Engineer: The site is a helical surface where small hydrophobic patches lie among serines and positively charged side chains, so a binder has to cover the former without stranding the latter. The target is a winged helix-turn-helix transcriptional regulator from the DPANN group.

Target sequence: MEKSMVAAVSLYRSSKYRQKILICLAGKTMTPSEIAKQVGIRLNHVSMVLTGLKKASLVTCLNEHNKRGRLYELTETGRKVVSHENGNSN

Starting minibinder, 90 residues: SDDYLETLKALAQIHLAVAEEEEKHDPDDDEDMKNAIKFILEYIEFILKKTKDKKQRKLLKKLAKILTKALGKNKKALKKALKKFLKILS

Analyst: Every structure and effect here is computed, with each outcome resting on a prediction of interface quality and no measurement. The binder's first helix runs from the target's K3 and V6, past its L11, to M48 and K55. The second helix sets binder F39 against the target's V6, V9, S10 and R13, with binder N35 and D32 by the target's S14 and S15. Each design is compared with the parent sequence, the best so far.

Engineer: Is V to E at position 18, E to I at 21 and D to E at 30 a downgrade?

Analyst: Yes, a large predicted downgrade, with a different pose. Binder V18 rests against the target's L11 and G52, whereas E18 pairs with target R18 and hydrogen-bonds to S15. Binder position 21 moves from the target's K55 to H45 and M48, and position 30 stays unengaged. Putting charge into a hydrophobic contact plausibly displaces the helix.

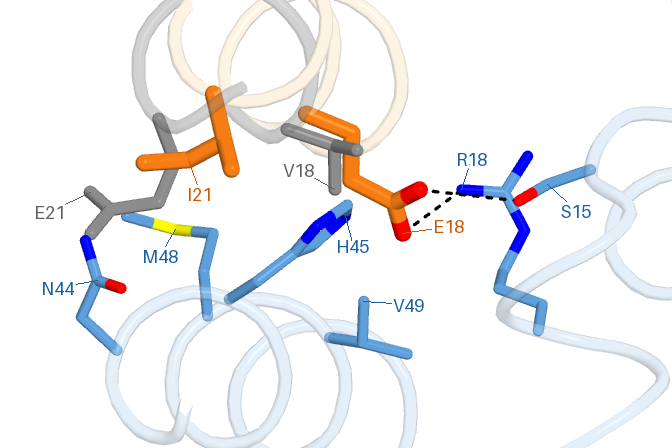
V to E at 18 and E to I at 21 near target S15, R18, H45 and M48, with the old binder laid onto the new pose, old side chains gray, new ones orange and target residues blue. In every panel, a dashed line is a polar contact in that particular model; the text follows the consensus of the predictions, so the two can differ.

Engineer: Is I to L at position 14, F to N at 39 and Y to L at 43 a gain or a loss?

Analyst: A predicted loss. Binder L14 keeps the old contacts and adds target A7. However, N39 trades the ring's broad coverage for hydrogen bonds to target S10, and L43 lets go of target V6. The lost aromatic packing is the likelier cause.

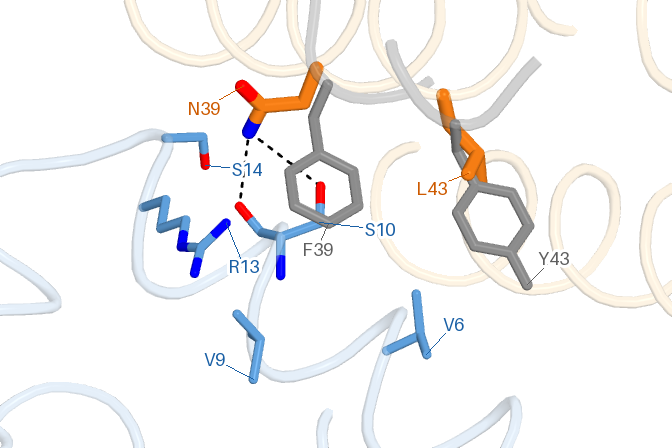
F to N at 39 and Y to L at 43, with target V6, V9, S10 and R13.

Engineer: How does binding shift with I to A at position 14 and E to D at 22?

Analyst: It shifts upward in the prediction. Binder A14 keeps target L11 but releases A56, and D22 gives up the salt bridge to target R18, only grazing M48. Meanwhile, binder E20 and E21 form salt bridges to target K55. Shorter side chains may let the helix settle differently, though neither replacement is isolated. Both enter the parent sequence.

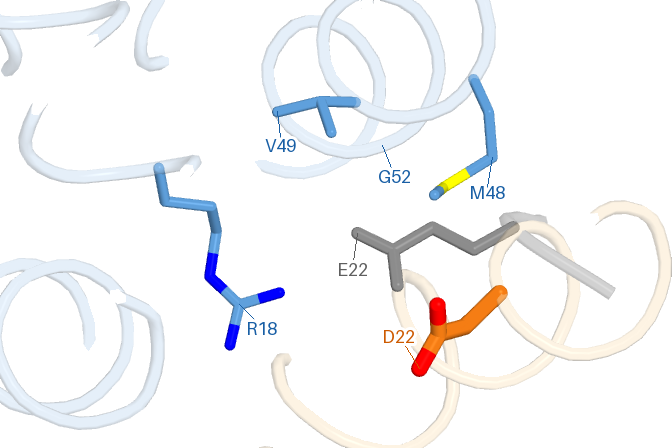
E to D at 22, with target R18, M48, V49 and G52.

Engineer: Does D to E at position 3 with N to D at 35 make the association less stable?

Analyst: Yes, it is predicted to be less stable. Position 3 stays off the target. Binder D35 remains against target S14 but loses the hydrogen bond to its backbone, probably because a carboxylate lacks asparagine's donor group.

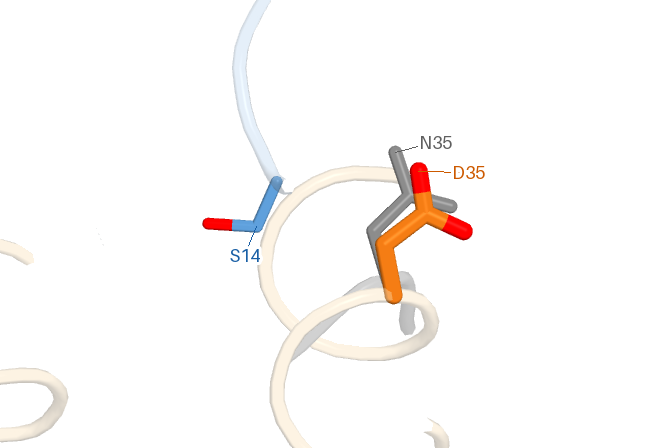
N to D at 35, beside target S14.

Engineer: Verdict on A to V at position 14, E to R at 31 and Y to E at 43?

Analyst: Detrimental, as modelled. Binder V14 adds target A7, but R31 loses a faint touch on target S14, and binder T7 leaves target K3. E43 only brushes target V6, a nonpolar partner that presumably suits the tyrosine ring better.

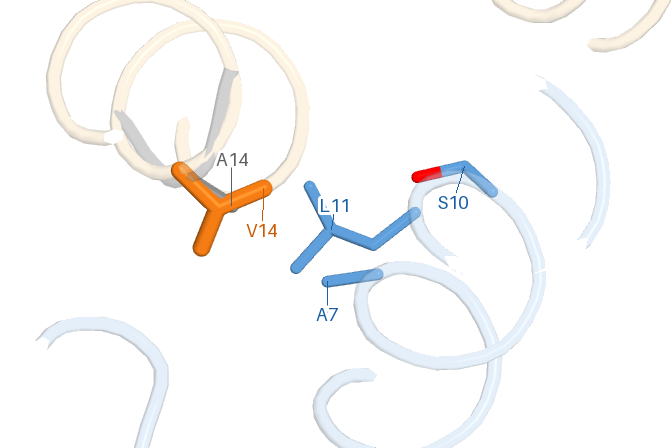
A to V at 14, with target A7, S10 and L11.

Engineer: Is D to E at position 3 with E to K at 21 a downgrade?

Analyst: No, the prediction is essentially a lateral move. Binder E21 lies against the target's M48 and T51 and pairs with K55, while K21 merely skims M48. Binder E20 also loses its bridge to K55, so these charge pairs look dispensable. E3, still unengaged, seems harmless here, which points to D35 for the earlier loss.

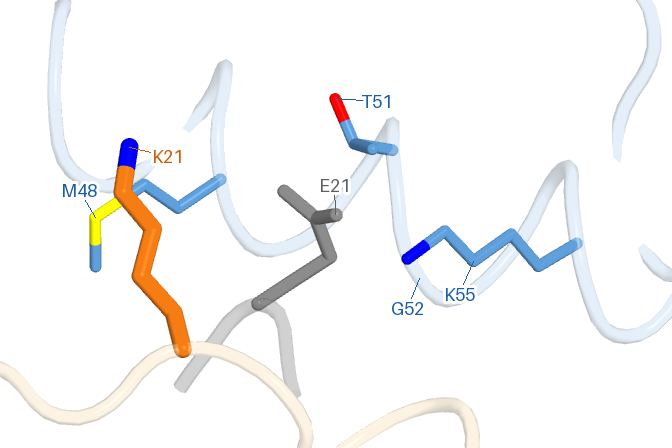
E to K at 21, with target M48, T51, G52 and K55.

Engineer: Gain or loss for E to L at position 21, H to Y at 25 and F to Y at 39?

Analyst: A computed loss. Binder L21 keeps only target T51, while Y25 adds target N44 to H45 and M48. Y39 retains target S10 but loses V6, V9 and R13, so even an added hydroxyl may unseat this ring.

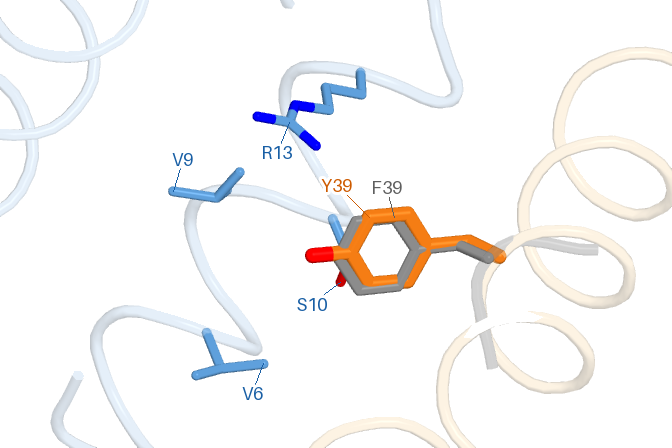
F to Y at 39, with target V6, V9, S10 and R13.

Engineer: How does binding shift with E to Y at position 20 and A to Q at 36?

Analyst: Sharply downward, by prediction. Binder Y20 replaces the salt bridge to target K55 with a glancing contact, Q36 brushes the target's S14 and R18, and binder F39 loses target V6. That bridge has proved expendable in the models, so crowding at position 36 is a possible cause.

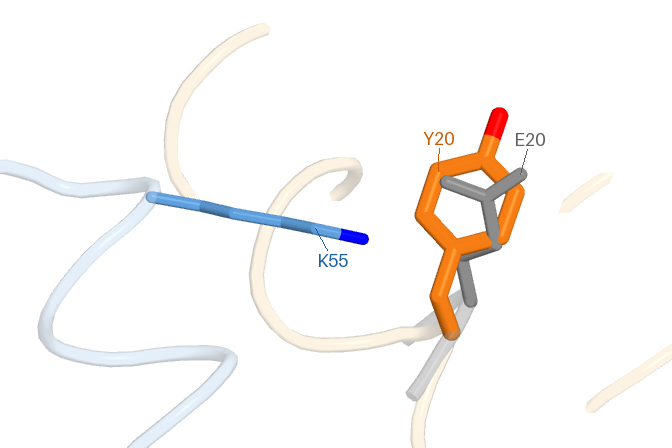
E to Y at 20, beside target K55.

Engineer: Does E to K at position 21 with D to S at 32 destabilize the association?

Analyst: No, predicted stability is about the same. Binder K21 again gives up the glutamate's contacts. D32 hydrogen-bonds to target S15 and pairs with target R18, whereas S32 just hydrogen-bonds to R18. A small polar link appears sufficient there.

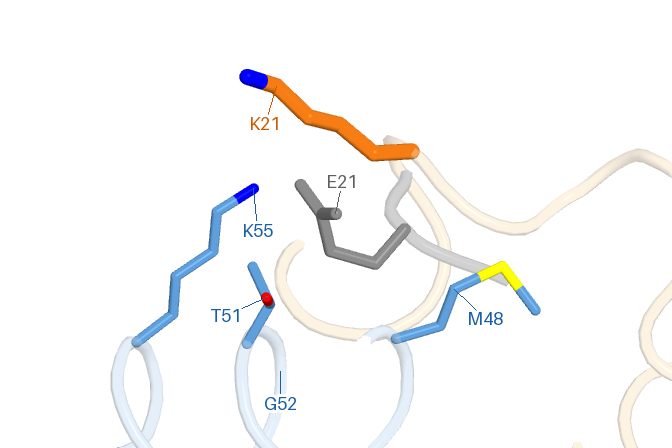
E to K at 21, with target M48, T51, G52 and K55.

Engineer: Verdict on D to G at position 3 and A to P at 14?

Analyst: Strongly detrimental in the prediction. G3 stays off the target and P14 adds target A7, but neighbors slip: binder T7, L11 and H15 lose target K3, A7 and S10, respectively. Proline lacks the backbone hydrogen a helix needs, so distortion is a reasonable inference.

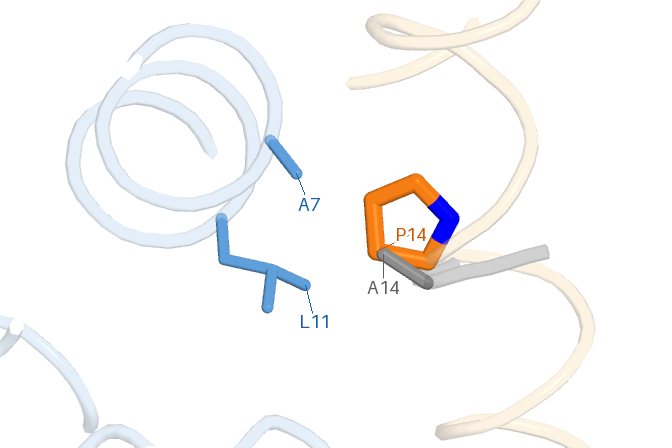
A to P at 14, with target A7 and L11.

Engineer: Is L to V at position 11 with A to L at 14 a downgrade?

Analyst: No, it is modelled as roughly level. Binder V11 holds the target's V6 and A7 as leucine does, and L14 reaches target A7 and A56 besides L11. Binder D32 loses its hydrogen bond to target S15. This patch seems to accept some redistribution of aliphatic bulk.

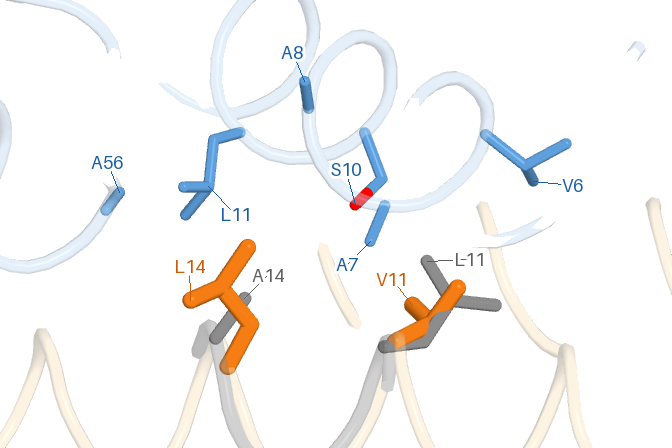
L to V at 11 and A to L at 14, with target V6, A7, L11 and A56.

Engineer: Gain or loss for A to G at position 10, L to F at 11 and E to D at 21?

Analyst: A large predicted loss. Binder G10 still grazes target A7, F11 adds target S10, and D21 disengages. Binder F39 loses the target's V6 and V9, so the new ring may compete with it, while glycine may loosen the helix.

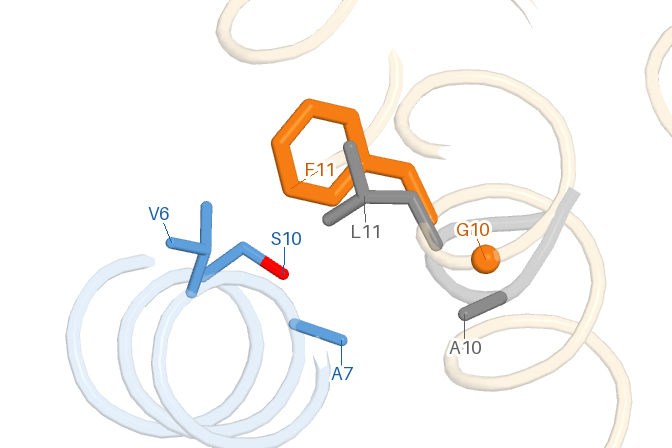
L to F at 11 and A to G at 10, with target V6, A7 and S10.

Engineer: How does binding shift with L to Q at position 11 and A to G at 17?

Analyst: The computed shift is downward. Binder Q11 keeps the target's V6 and A7 and hydrogen-bonds to S10, while G17, like alanine, hardly meets target K55. Binder F39 loses target V6, and E21 loses M48 and K55. The new hydrogen bond apparently cannot offset a more polar patch or a floppier helix.

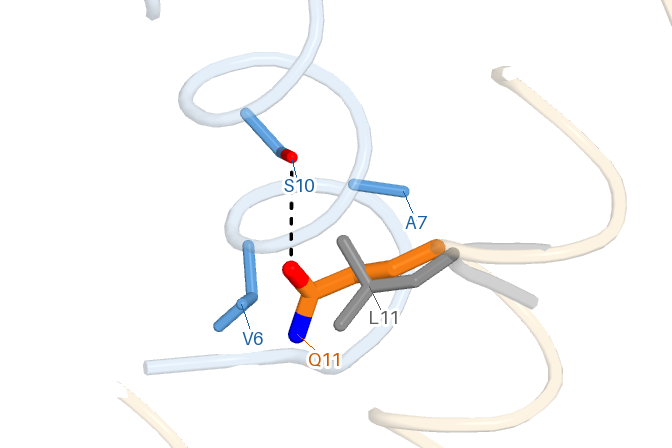
L to Q at 11, with target V6, A7 and S10.

Engineer: Do E to V at position 6, F to E at 39 and Y to R at 43 destabilize the association?

Analyst: Yes, predicted stability falls. Binder V6 settles against target K3, but E39 offers only a hydrogen bond to target S10, and R43 scarcely reaches target V6. Binder T7 loses its contacts too. Charges seem poor substitutes for these rings.

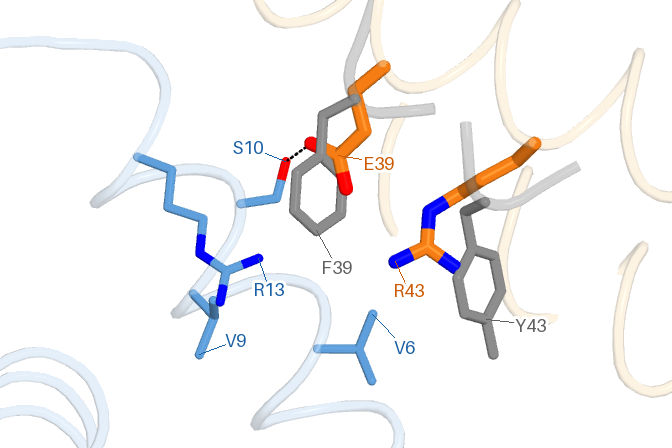
F to E at 39 and Y to R at 43, with target V6, V9, S10 and R13.

Engineer: Verdict on T to W at position 7, L to G at 11 and H to N at 25?

Analyst: Severely detrimental, with no reliable pose predicted. In the parent sequence, T7 and L11 cover the target's K3, V6 and A7, and H25 meets target H45 and M48. Both ends of that contact strip change, and the new contacts cannot be read.

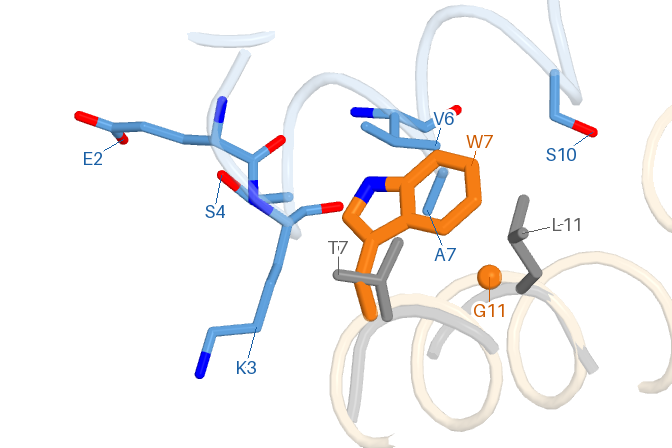
T to W at 7 and L to G at 11, laid onto the earlier design's pose, with target K3, V6 and A7.

Engineer: Is D to N at position 32, A to T at 36 and F to T at 39 a downgrade?

Analyst: Yes, a large predicted one, and the binder's placement is uncertain. The replacements remove the charge facing target R18, add bulk beside target S14 and take away the ring over target V6 and V9. Their separate costs are unknown.

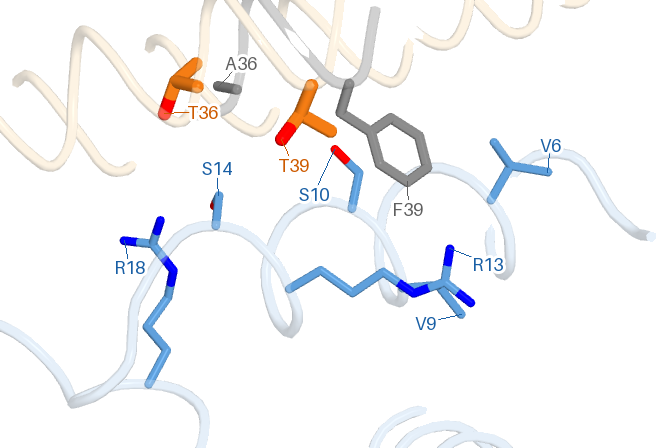
F to T at 39 and A to T at 36, with target V6, V9, S10, R13 and S14.

Engineer: Gain or loss for A to S at position 14, A to R at 17 and D to N at 32?

Analyst: A heavy loss, as modelled. Binder S14 still meets target L11, now with a polar group. R17 brings positive charge against target K55. N32 stays beside target S15 but lacks both that hydrogen bond and any link to R18, which serine retains. Each could contribute.

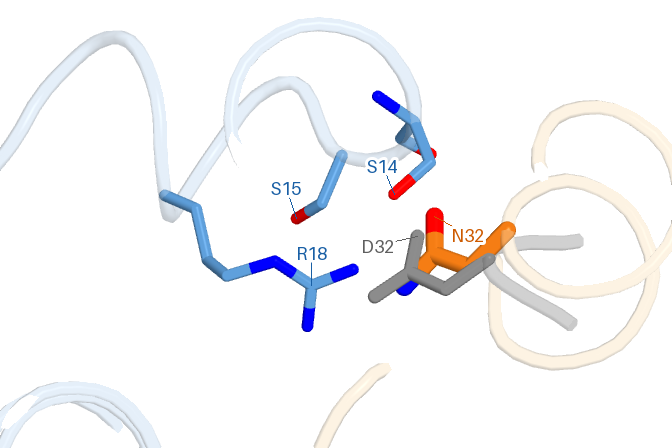
D to N at 32, with target S14, S15 and R18.

Engineer: How does binding shift with L to N at position 11 and A to V at 14?

Analyst: Downward, in the prediction. Binder N11 hydrogen-bonds to target S10 but abandons V6, while V14 adds target A56. As with glutamine, an amide at position 11 seems a poor trade, though valine at 14 may share the cost.

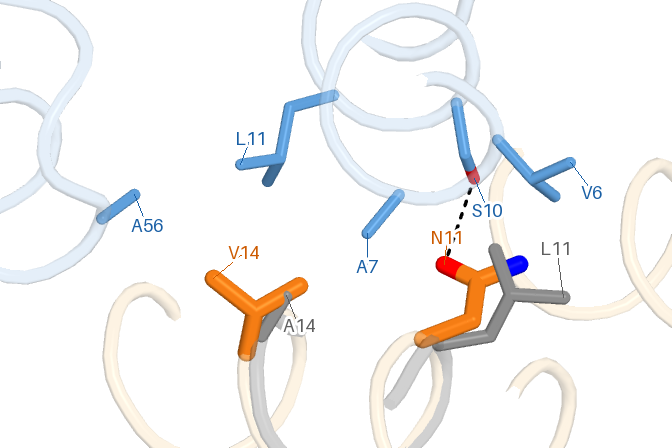
L to N at 11 and A to V at 14, with target V6, A7, S10, L11 and A56.

Engineer: Do A to M at position 17, E to I at 21 and D to N at 26 destabilize the association?

Analyst: No, it is predicted to become more stable. Where alanine only grazes target K55, binder M17 lies across G52, K55 and A56. I21 keeps target M48 and T51 without the salt bridge, and N26, previously unengaged, brushes target H45 and M48. Wider nonpolar coverage plausibly helps, though no replacement is isolated. All are carried forward.

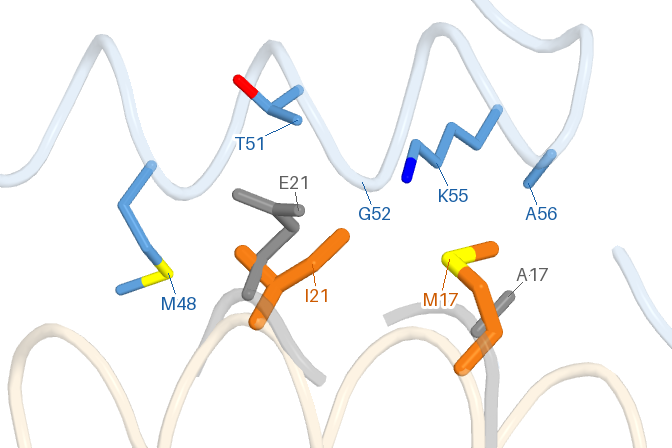
E to I at 21 and A to M at 17, with target M48, T51, G52, K55 and A56.

Engineer: Which design is best overall, and what does this target want?

Analyst: That last one, with A14, M17, I21, D22 and N26. It is predicted to be far better than the start, with a confident interface.

Final sequence: SDDYLETLKALAQAHLMVAEIDEKHNPDDDEDMKNAIKFILEYIEFILKKTKDKKQRKLLKKLAKILTKALGKNKKALKKALKKFLKILS

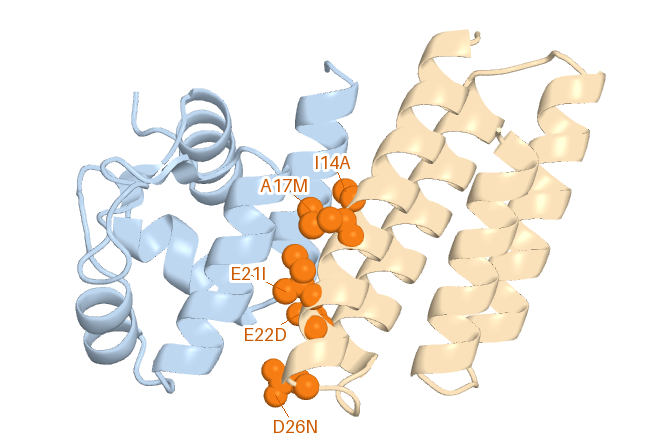
The whole final complex, with the target pale blue, the binder pale orange and side chains that differ from the start as orange spheres.

Analyst: The predictions favor a nonpolar strip along the binder's first helix: leucine or valine at 11 over target V6 and A7, alanine or possibly leucine at 14 and valine at 18 against target L11, and methionine at 17 with isoleucine at 21 across the target's M48 to A56 stretch. Binder T7 and H15 support it at target K3 and S10.

On the second helix, they favor phenylalanine at 39 and tyrosine at 43 over the target's V6 patch, asparagine at 35 for the backbone of target S14, aspartate or serine at 32 near target S15 and R18, and a small alanine at 36. Salt bridges to target K55 appear optional. Since replacements come in groups, these preferences are inferences, but the predictions argue against proline or glycine within the contact helix, charge at binder position 18, and trading hydrophobic coverage for a hydrogen bond to target S10.